The target is a bacterial nitrogen regulator of the P-II family, a group of signalling proteins that help cells manage nitrogen metabolism.

Target sequence: MSKLKLVVIILNKEEFLDELLEGFLELDVRGATVIDSVGMGQLIANVPIFGGLRSLMSGARPYNKTILTVVDEEKIKPIIDVFEQICGCLDDPGSGLVFVLPVDYARGLQDKALS

The binder is a nanobody, numbered sequentially along its chain rather than by an antibody scheme.

Starting binder: QVQLQESGGGLVQAGGSLRLSCAASERTDSIKGMGWFRQGPGKEREFAAAIRLKTGATYYADSVKGRFTISRDNDKNTVYLQMNSLKPDDTAVYYCAARLRVVDEDIGDESNWNYWGQGTQVTVSS

The two are predicted to dock like this:
Amino acid sequence: MSKLKLVVIILNKEEFLDELLEGFLELDVRGATVIDSVGMGQLIANVPIFGGLRSLMSGARPYNKTILTVVDEEKIKPIIDVFEQICGCLDDPGSGLVFVLPVDYARGLQDKALS
Amino acid sequence: QVQLQESGGGLVQAGGSLRLSCAASERTDSIKGMGWFRQGPGKEREFAAAIRLKTGATYYADSVKGRFTISRDNDKNTVYLQMNSLKPDDTAVYYCAARLRVVDEDIGDESNWNYWGQGTQVTVSS
Repeated sequence: MSKLKLVVIILNKEEFLDELLEGFLELDVRGATVIDSVGMGQLIANVPIFGGLRSLMSGARPYNKTILTVVDEEKIKPIIDVFEQICGCLDDPGSGLVFVLPVDYARGLQDKALS
Repeated sequence: QVQLQESGGGLVQAGGSLRLSCAASERTDSIKGMGWFRQGPGKEREFAAAIRLKTGATYYADSVKGRFTISRDNDKNTVYLQMNSLKPDDTAVYYCAARLRVVDEDIGDESNWNYWGQGTQVTVSS
């Protein structure tokens, strides 16, 4: 068994989600959970200073997506590469964040085929 | 089935400019990228430039970087190659190509491109 890792992706440009998930399928990453989330920077940008000034920024969409996937260690670099191919360099502001955690134990990783 | 049609080729003097266009026959979400390859006299076909249709990310061969600019108009299913500071070595048949995969494992490998145009001749005279 290769070492298992939890890859956590903070995706700020939600319009790229579908293409990113298609890229995961091409890499044989068959399971991922997508969570609606809000970063602290987005909340700070929405703090009203003069009432309605920030209503456009605070509409229904002041958040990002958080993607969770448990993969073999060998898939980490391909996943990061695909993210940067689609969404832009991680060092650039606004591209997002990727980090990886060890997984000591997991069951249920043989997900049914995506349809 | 996608058909690609190139236009804009022709004869130009060294130092000049040309703009190539490539139109895809139908709008489809399955096309993830489009690009250009070129084949000079007696040479193998080589990668020149590519663009990812959803993000606009661009890729260039070293031999054209800084002189060529690829761009897109998704409303018209069209990509463009602006070629500036042309040199006689740029003389080639330029082929438009399209790919269906998101992952760009080897963008210069012709086998990873699913659809091809018929080519348009660019001739750069000294």

The site lies on the target's helices. It combines acidic residues (Glu15, Asp18, Glu19, Glu22, Glu26) with nonpolar ones (Phe16, Gly23, Leu27, Val82, Ile86) and the polar Gln85. At the start, the binder's Lys32 in CDR1 and Arg52 in CDR2 form salt bridges with target Glu22 and Glu19, respectively, while CDR3 lies against the area around Gly23 and Glu26.

All structures and binding outcomes here are computer predictions, not measurements. Each step makes one edit to the reference, meaning the best design so far.

## Step 1: Asp104 to Phe

Would changing Asp104 to Phe in CDR3 be worthwhile for predicted binding?

Result: Not especially; predicted binding barely changes, and the reference stays. Both residues hydrogen-bond to target Gln85 through their backbone, which needs no particular side chain. The ring finds no new partner, and binder Thr55 loses touch with target Ile86.

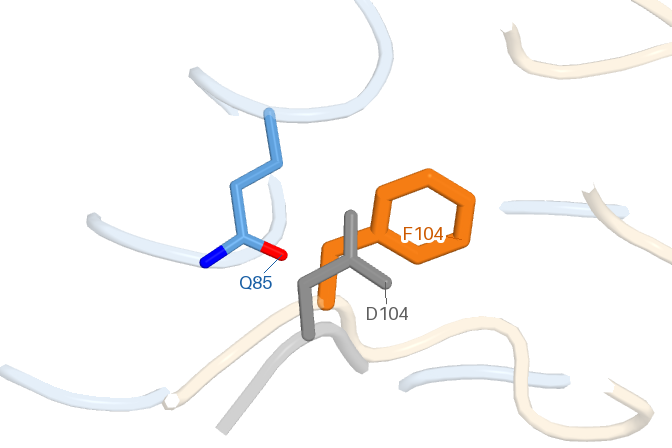
Asp104 to Phe beside target Gln85, with the old side chain in gray, the new one in orange and the target in blue. Throughout, dashed lines are the polar contacts of just the one model drawn; some don't hold up in repeat predictions, and the text doesn't count them.

## Step 2: Glu105 to Pro

True or false: changing Glu105 to Pro in CDR3 has very little effect on predicted binding.

Result: False; predicted binding improves, and this design becomes the reference. Neither residue makes lasting contact with the target, so contacts don't explain the gain. Proline may stiffen the loop, or it may help to remove a negative charge when the site is acidic.

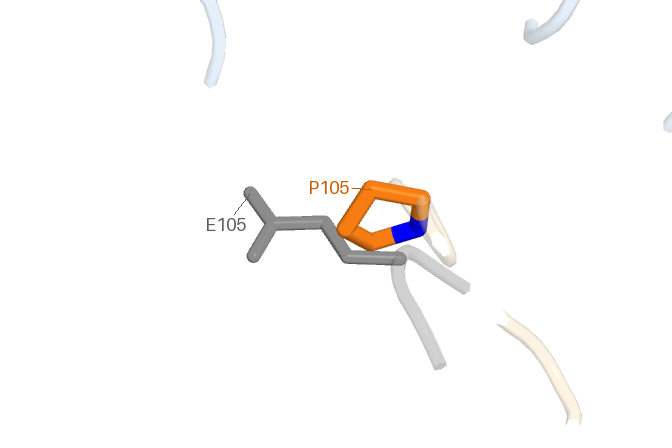
Glu105 to Pro, with no target residue near enough to show.

## Step 3: Thr55 to His

What would you expect from changing Thr55 to His in CDR2?

Result: Expect stronger binding; His55 joins the reference. Threonine rests against target Phe16 and Ile86. Histidine keeps Phe16, trades Ile86 for Glu15 and Glu19, and hydrogen-bonds to the Glu15 backbone. Its flat, polar ring plausibly suits this border between aromatic and acidic surfaces. Elsewhere, binder Arg101 gains a hydrogen bond to the target's Glu26 backbone, while binder Arg52 loses its bond to the Gln85 backbone.

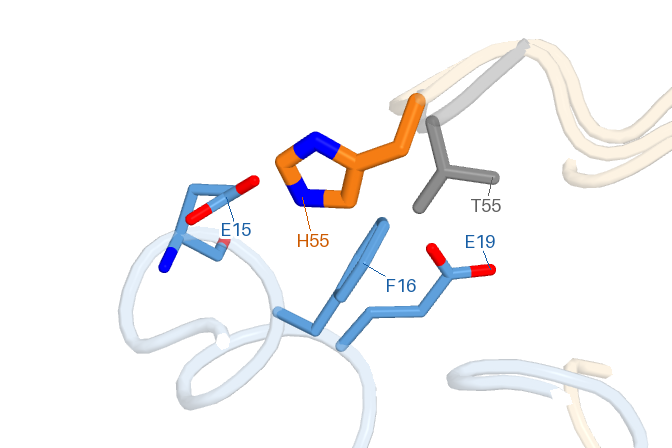
Thr55 to His near target Glu15, Phe16 and Glu19, with the old binder overlaid on the new pose.

## Step 4: His55 to Arg

Should you worry that changing His55 to Arg might wreck predicted binding?

Result: There is some cause, as binding is predicted to worsen. His55 stays. Arginine preserves the contacts with target Glu15 and Phe16, but no longer lies against Glu19 and forms no salt bridge. Threonine also lacks the Glu19 contact, which suggests that the ring's fit matters more here than positive charge.

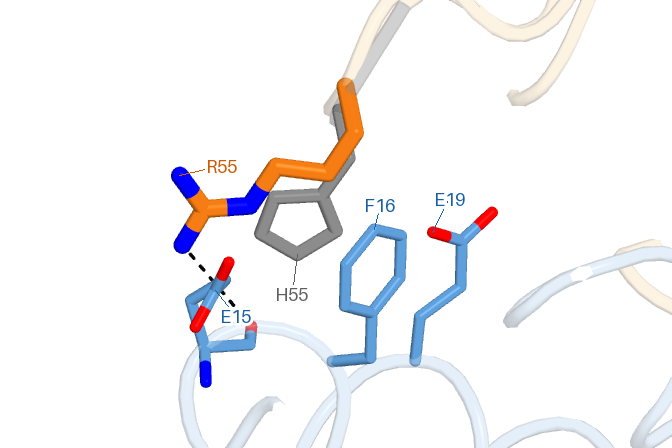
His55 to Arg beside target Glu15, Phe16 and Glu19.

## Step 5: Asp104 to Val

Would changing Asp104 to Val earn its place in the design?

Result: Not really; computed binding is about the same, so Asp104 remains. Valine makes the same backbone hydrogen bond to target Gln85. Binder Arg101 loses a salt bridge with target Glu26, at no evident cost.

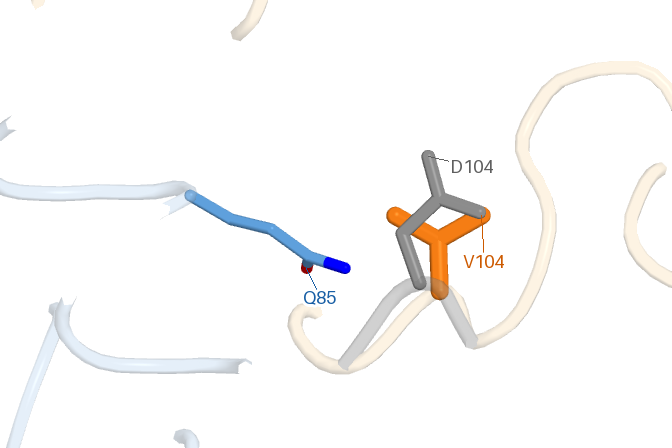
Asp104 to Val next to target Gln85.

## Step 6: Ala57 to Gln

True or false: changing Ala57 to Gln in CDR2 leaves predicted binding much as it is.

Result: False; modelled binding improves, and Gln57 is carried forward. Alanine only grazes target Gln85 and Ile86. Glutamine reaches Phe16 and hydrogen-bonds to both Glu19 and the Ile86 backbone. Its length and its amide, which can donate and accept hydrogen bonds, seem well suited to linking these parts of the site.

The neighbors adjust too, which may contribute. Binder Lys54 moves from target Glu19 into a salt bridge with Asp18, and binder His55 gains a hydrogen bond to that same aspartate.

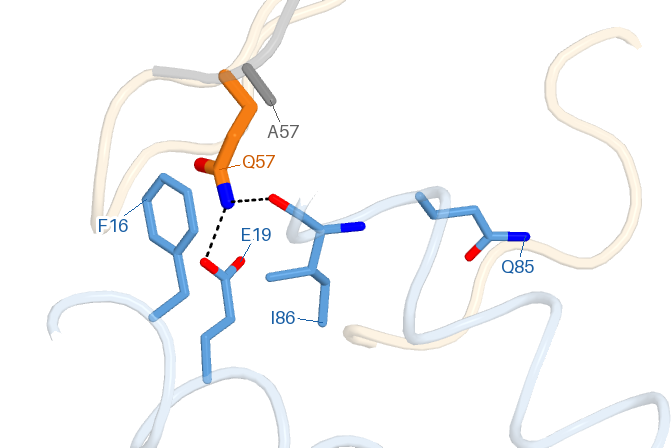
Ala57 to Gln among target Phe16, Glu19, Gln85 and Ile86.

## Step 7: Arg52 to His

What should you expect if Arg52 in CDR2 becomes His?

Result: Expect much weaker binding; the reference keeps Arg52. Histidine still touches and hydrogen-bonds to target Glu19, but it is shorter and usually uncharged, and the salt bridge disappears. Binder Lys54 also loses its bridge to target Asp18, and binder His55 its bond to the Glu15 backbone. Both make new contacts with Glu19, apparently poor compensation for the lost charge pairs.

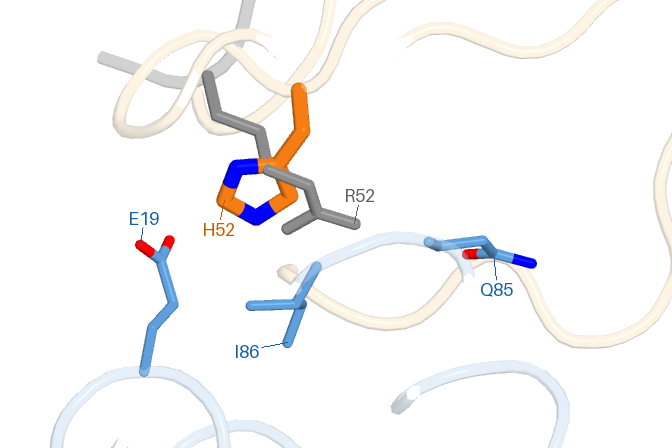
Arg52 to His with target Glu19, Gln85 and Ile86.

## Step 8: Val102 to Glu

Is changing Val102 to Glu in CDR3 a threat to predicted binding?

Result: Yes, binding is predicted to fall sharply, and the edit is dropped. Valine nestles against target Glu19, Glu22, Gly23, Glu26 and Ile86. Glutamate keeps the backbone hydrogen bond to Glu26, but loses the snug contact with Glu19 and Ile86 and brings a negative charge close to Glu19 and Glu22. Repulsion probably compounds the poorer fit. Binder Lys54 and His55 also let go of target Asp18.

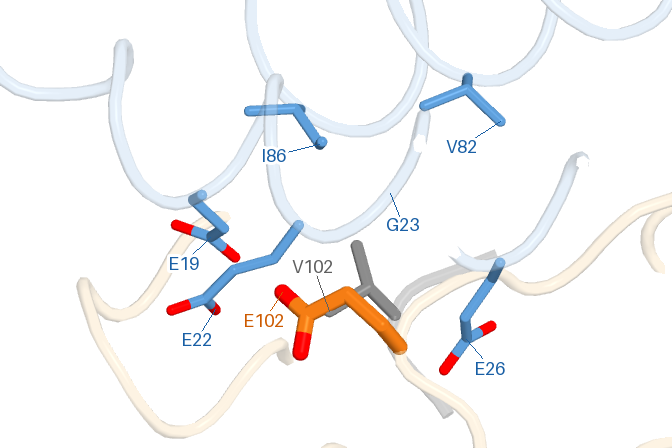
Val102 to Glu amid target Glu19, Glu22, Gly23, Glu26 and Ile86.

## Step 9: Leu100 to Arg

If Leu100 in CDR3 became Arg, would the edit be worth keeping?

Result: Not particularly; predicted binding hardly moves, and Leu100 stays. Both side chains merely brush target Glu26. A positive charge might seem a good match for a glutamate, but no salt bridge forms from this position.

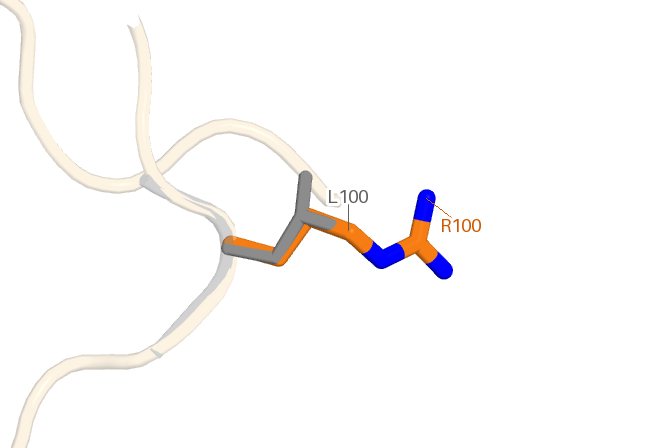
Leu100 to Arg, with no target residue close enough to draw.

## Step 10: Val102 to Ile

True or false: changing Val102 to Ile makes little difference to computed binding.

Result: True, and the reference keeps valine. Isoleucine retains contact with target Glu19, Glu22, Gly23 and Ile86. It stops packing against Glu26 but keeps its backbone hydrogen bond there. Both side chains are nonpolar and branch close to the backbone, which likely lets them sit in much the same way.

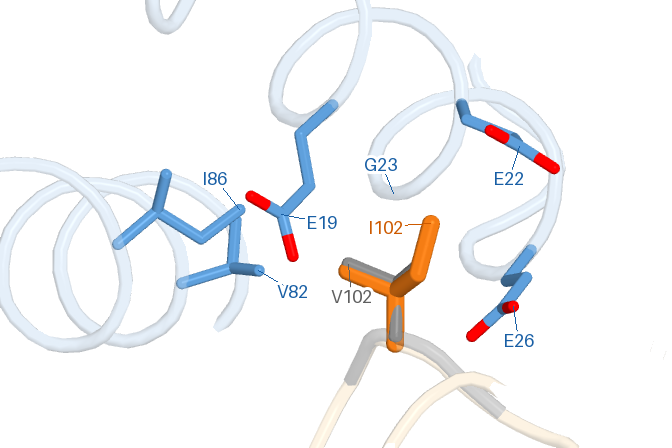
Val102 to Ile against target Glu19, Glu22, Gly23, Glu26 and Ile86.

## Step 11: Tyr59 to Lys

What would you expect from changing Tyr59 to Lys in CDR2?

Result: Expect roughly unchanged binding; Tyr59 is retained. Tyrosine leans on target Gln85 and hydrogen-bonds to its backbone, whereas lysine makes no persistent contact. Binder Arg52 picks up contact with Gln85, so the tyrosine's contribution may be either small or replaceable.

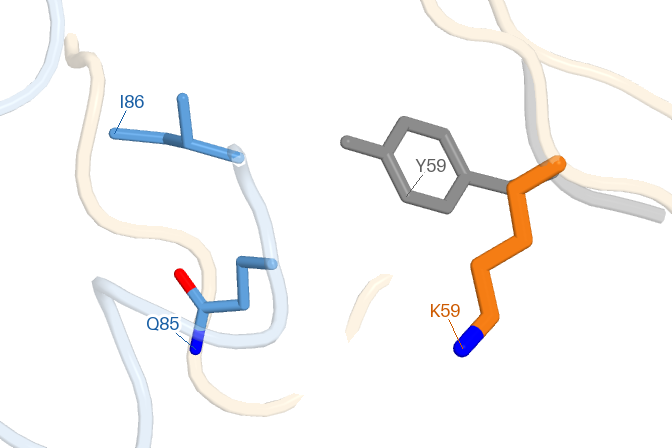
Tyr59 to Lys near target Gln85 and Ile86.

## Step 12: Leu100 to Phe

Should you fear for predicted binding if Leu100 becomes Phe?

Result: No, the edit seems to leave modelled binding alone, and the reference stands. Like leucine and arginine, phenylalanine only skims target Glu26. This position appears too peripheral for extra bulk to matter.

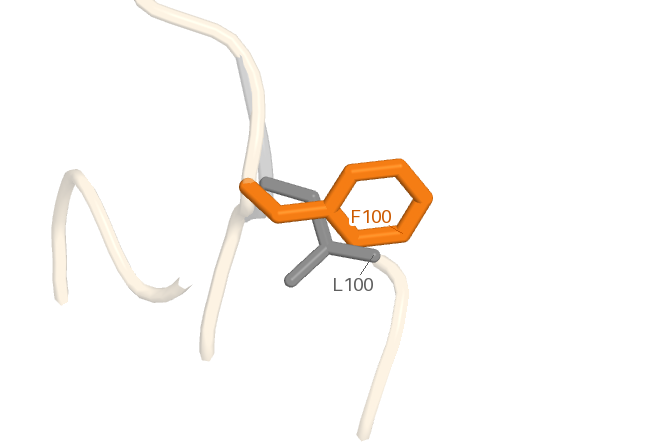
Leu100 to Phe, with no target residue within drawing range.

## Step 13: Val102 to Phe

Would changing Val102 to Phe be worth adopting?

Result: No, predicted binding declines steeply, so valine stays. Phenylalanine loses valine's close contacts and only grazes target Glu26 and Gln85. The backbone hydrogen bonds from binder positions 102 and 103 to Glu26 both vanish. Target Gly23 has no side chain, and the ring is probably too large for the shallow space this leaves, forcing the loop away.

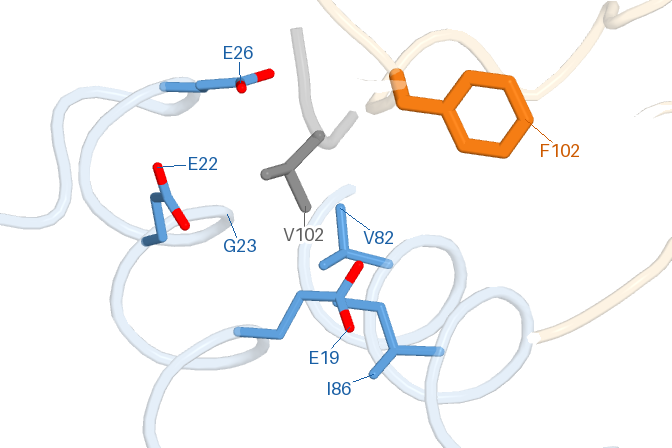
Val102 to Phe with target Glu19, Glu22, Gly23, Glu26 and Ile86.

## Step 14: Asp104 to Gln

True or false: changing Asp104 to Gln scarcely affects predicted binding.

Result: True, so Asp104 stays. Glutamine keeps the backbone hydrogen bond to target Gln85 and also rests against that residue, without evident benefit. Acidic, aromatic, aliphatic and amide side chains fare alike here, consistent with a position that works through its backbone.

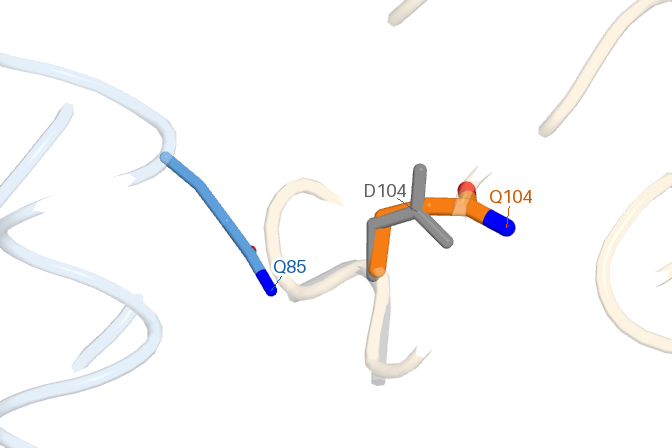
Asp104 to Gln alongside target Gln85.

## Step 15: Arg101 to Lys

What would you expect if Arg101 in CDR3 were changed to Lys?

Result: Expect binding to hold about level; the reference is unchanged. Arginine lies against target Glu26, forms a salt bridge with it and hydrogen-bonds to its backbone. Lysine keeps only the packing. As in step 5, this salt bridge looks dispensable.

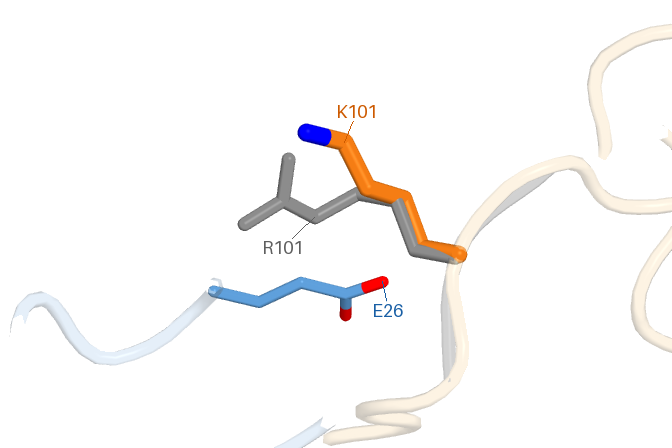
Arg101 to Lys beside target Glu26.

## Step 16: Val102 to Met

Is there reason to worry about changing Val102 to Met?

Result: Yes, binding is predicted to weaken, and the edit is set aside. Methionine keeps target Glu19, Glu22 and Gly23 and the backbone hydrogen bond to Glu26, but no longer packs against Glu26 or Ile86. Binder Arg101 also loses its bond to the Glu26 backbone. Isoleucine gives up the Glu26 packing without penalty, so Ile86 may be the more telling loss: glutamate and phenylalanine lose it too.

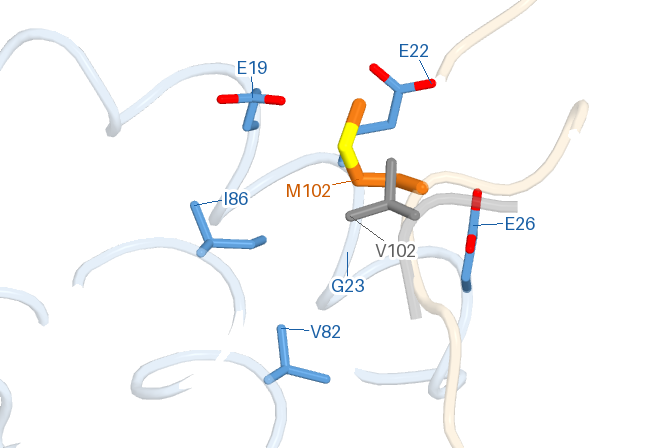
Val102 to Met among target Glu19, Glu22, Gly23, Glu26 and Ile86.

## Step 17: Gln57 to Lys

If Gln57 were changed to Lys, would that be an edit to keep?

Result: No, computed binding declines, and Gln57 remains. Lysine settles against target Gln85 and Ile86, giving up the Phe16 contact and both of glutamine's hydrogen bonds. Despite its charge, it does not pair with Glu19. Binder His55 also loses its hydrogen bond to target Asp18. Like alanine, lysine seems unable to span the site as glutamine does.

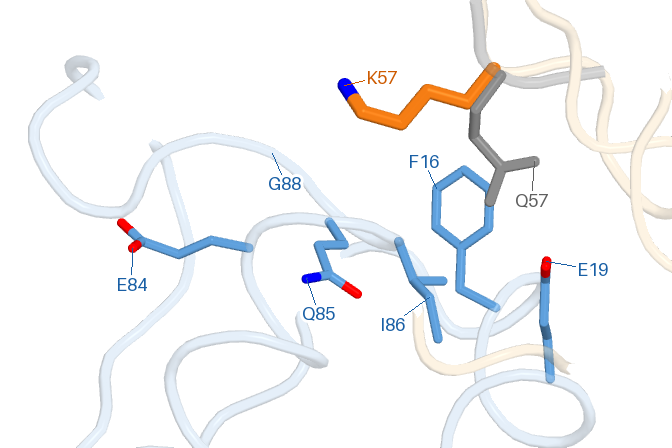
Gln57 to Lys near target Phe16, Glu19, Gln85 and Ile86.

## What this target wants

The best design is the reference from step 6, carrying Glu105 to Pro, Thr55 to His and Ala57 to Gln. It is predicted to bind far better than the starting nanobody, and its modelled interface is a confident one.

Final binder: QVQLQESGGGLVQAGGSLRLSCAASERTDSIKGMGWFRQGPGKEREFAAAIRLKHGQTYYADSVKGRFTISRDNDKNTVYLQMNSLKPDDTAVYYCAARLRVVDPDIGDESNWNYWGQGTQVTVSS

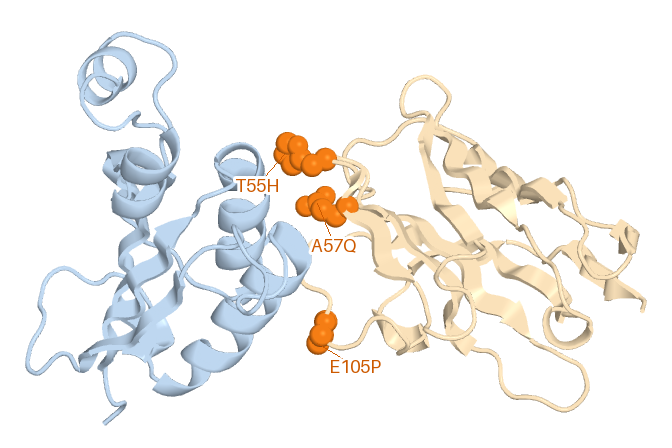
The final complex, with the target in pale blue, the binder in pale orange and the side chains that differ from the start as orange spheres.

In CDR3, the predictions favor a compact, branched, nonpolar residue at binder position 102, either valine or isoleucine, that covers target Gly23 and reaches Ile86. Beside it, binder Val103 contacts target Leu27 and Val82, and both positions hydrogen-bond to Glu26 through their backbones. Proline is preferred to glutamate at 105, although it has no steady contact.

In CDR2, they favor arginine at 52 to pair with target Glu19, histidine at 55 against Phe16 and Glu19, and glutamine at 57 to link Glu19 with the Ile86 backbone. Binder Lys32 and Lys54 add salt bridges to target Glu22 and Asp18, though neither they nor Val103 are tested by an edit. Binder positions 59, 100, 101 and 104 tolerate the replacements tried.

The predictions argue against an acidic, aromatic or long unbranched side chain at 102, and against trading Arg52 for histidine. They also discourage adding positive charge just because the site is acidic: it brings no predicted gain at 59 or 100, and at 55 and 57 it displaces polar side chains that appear to fit better.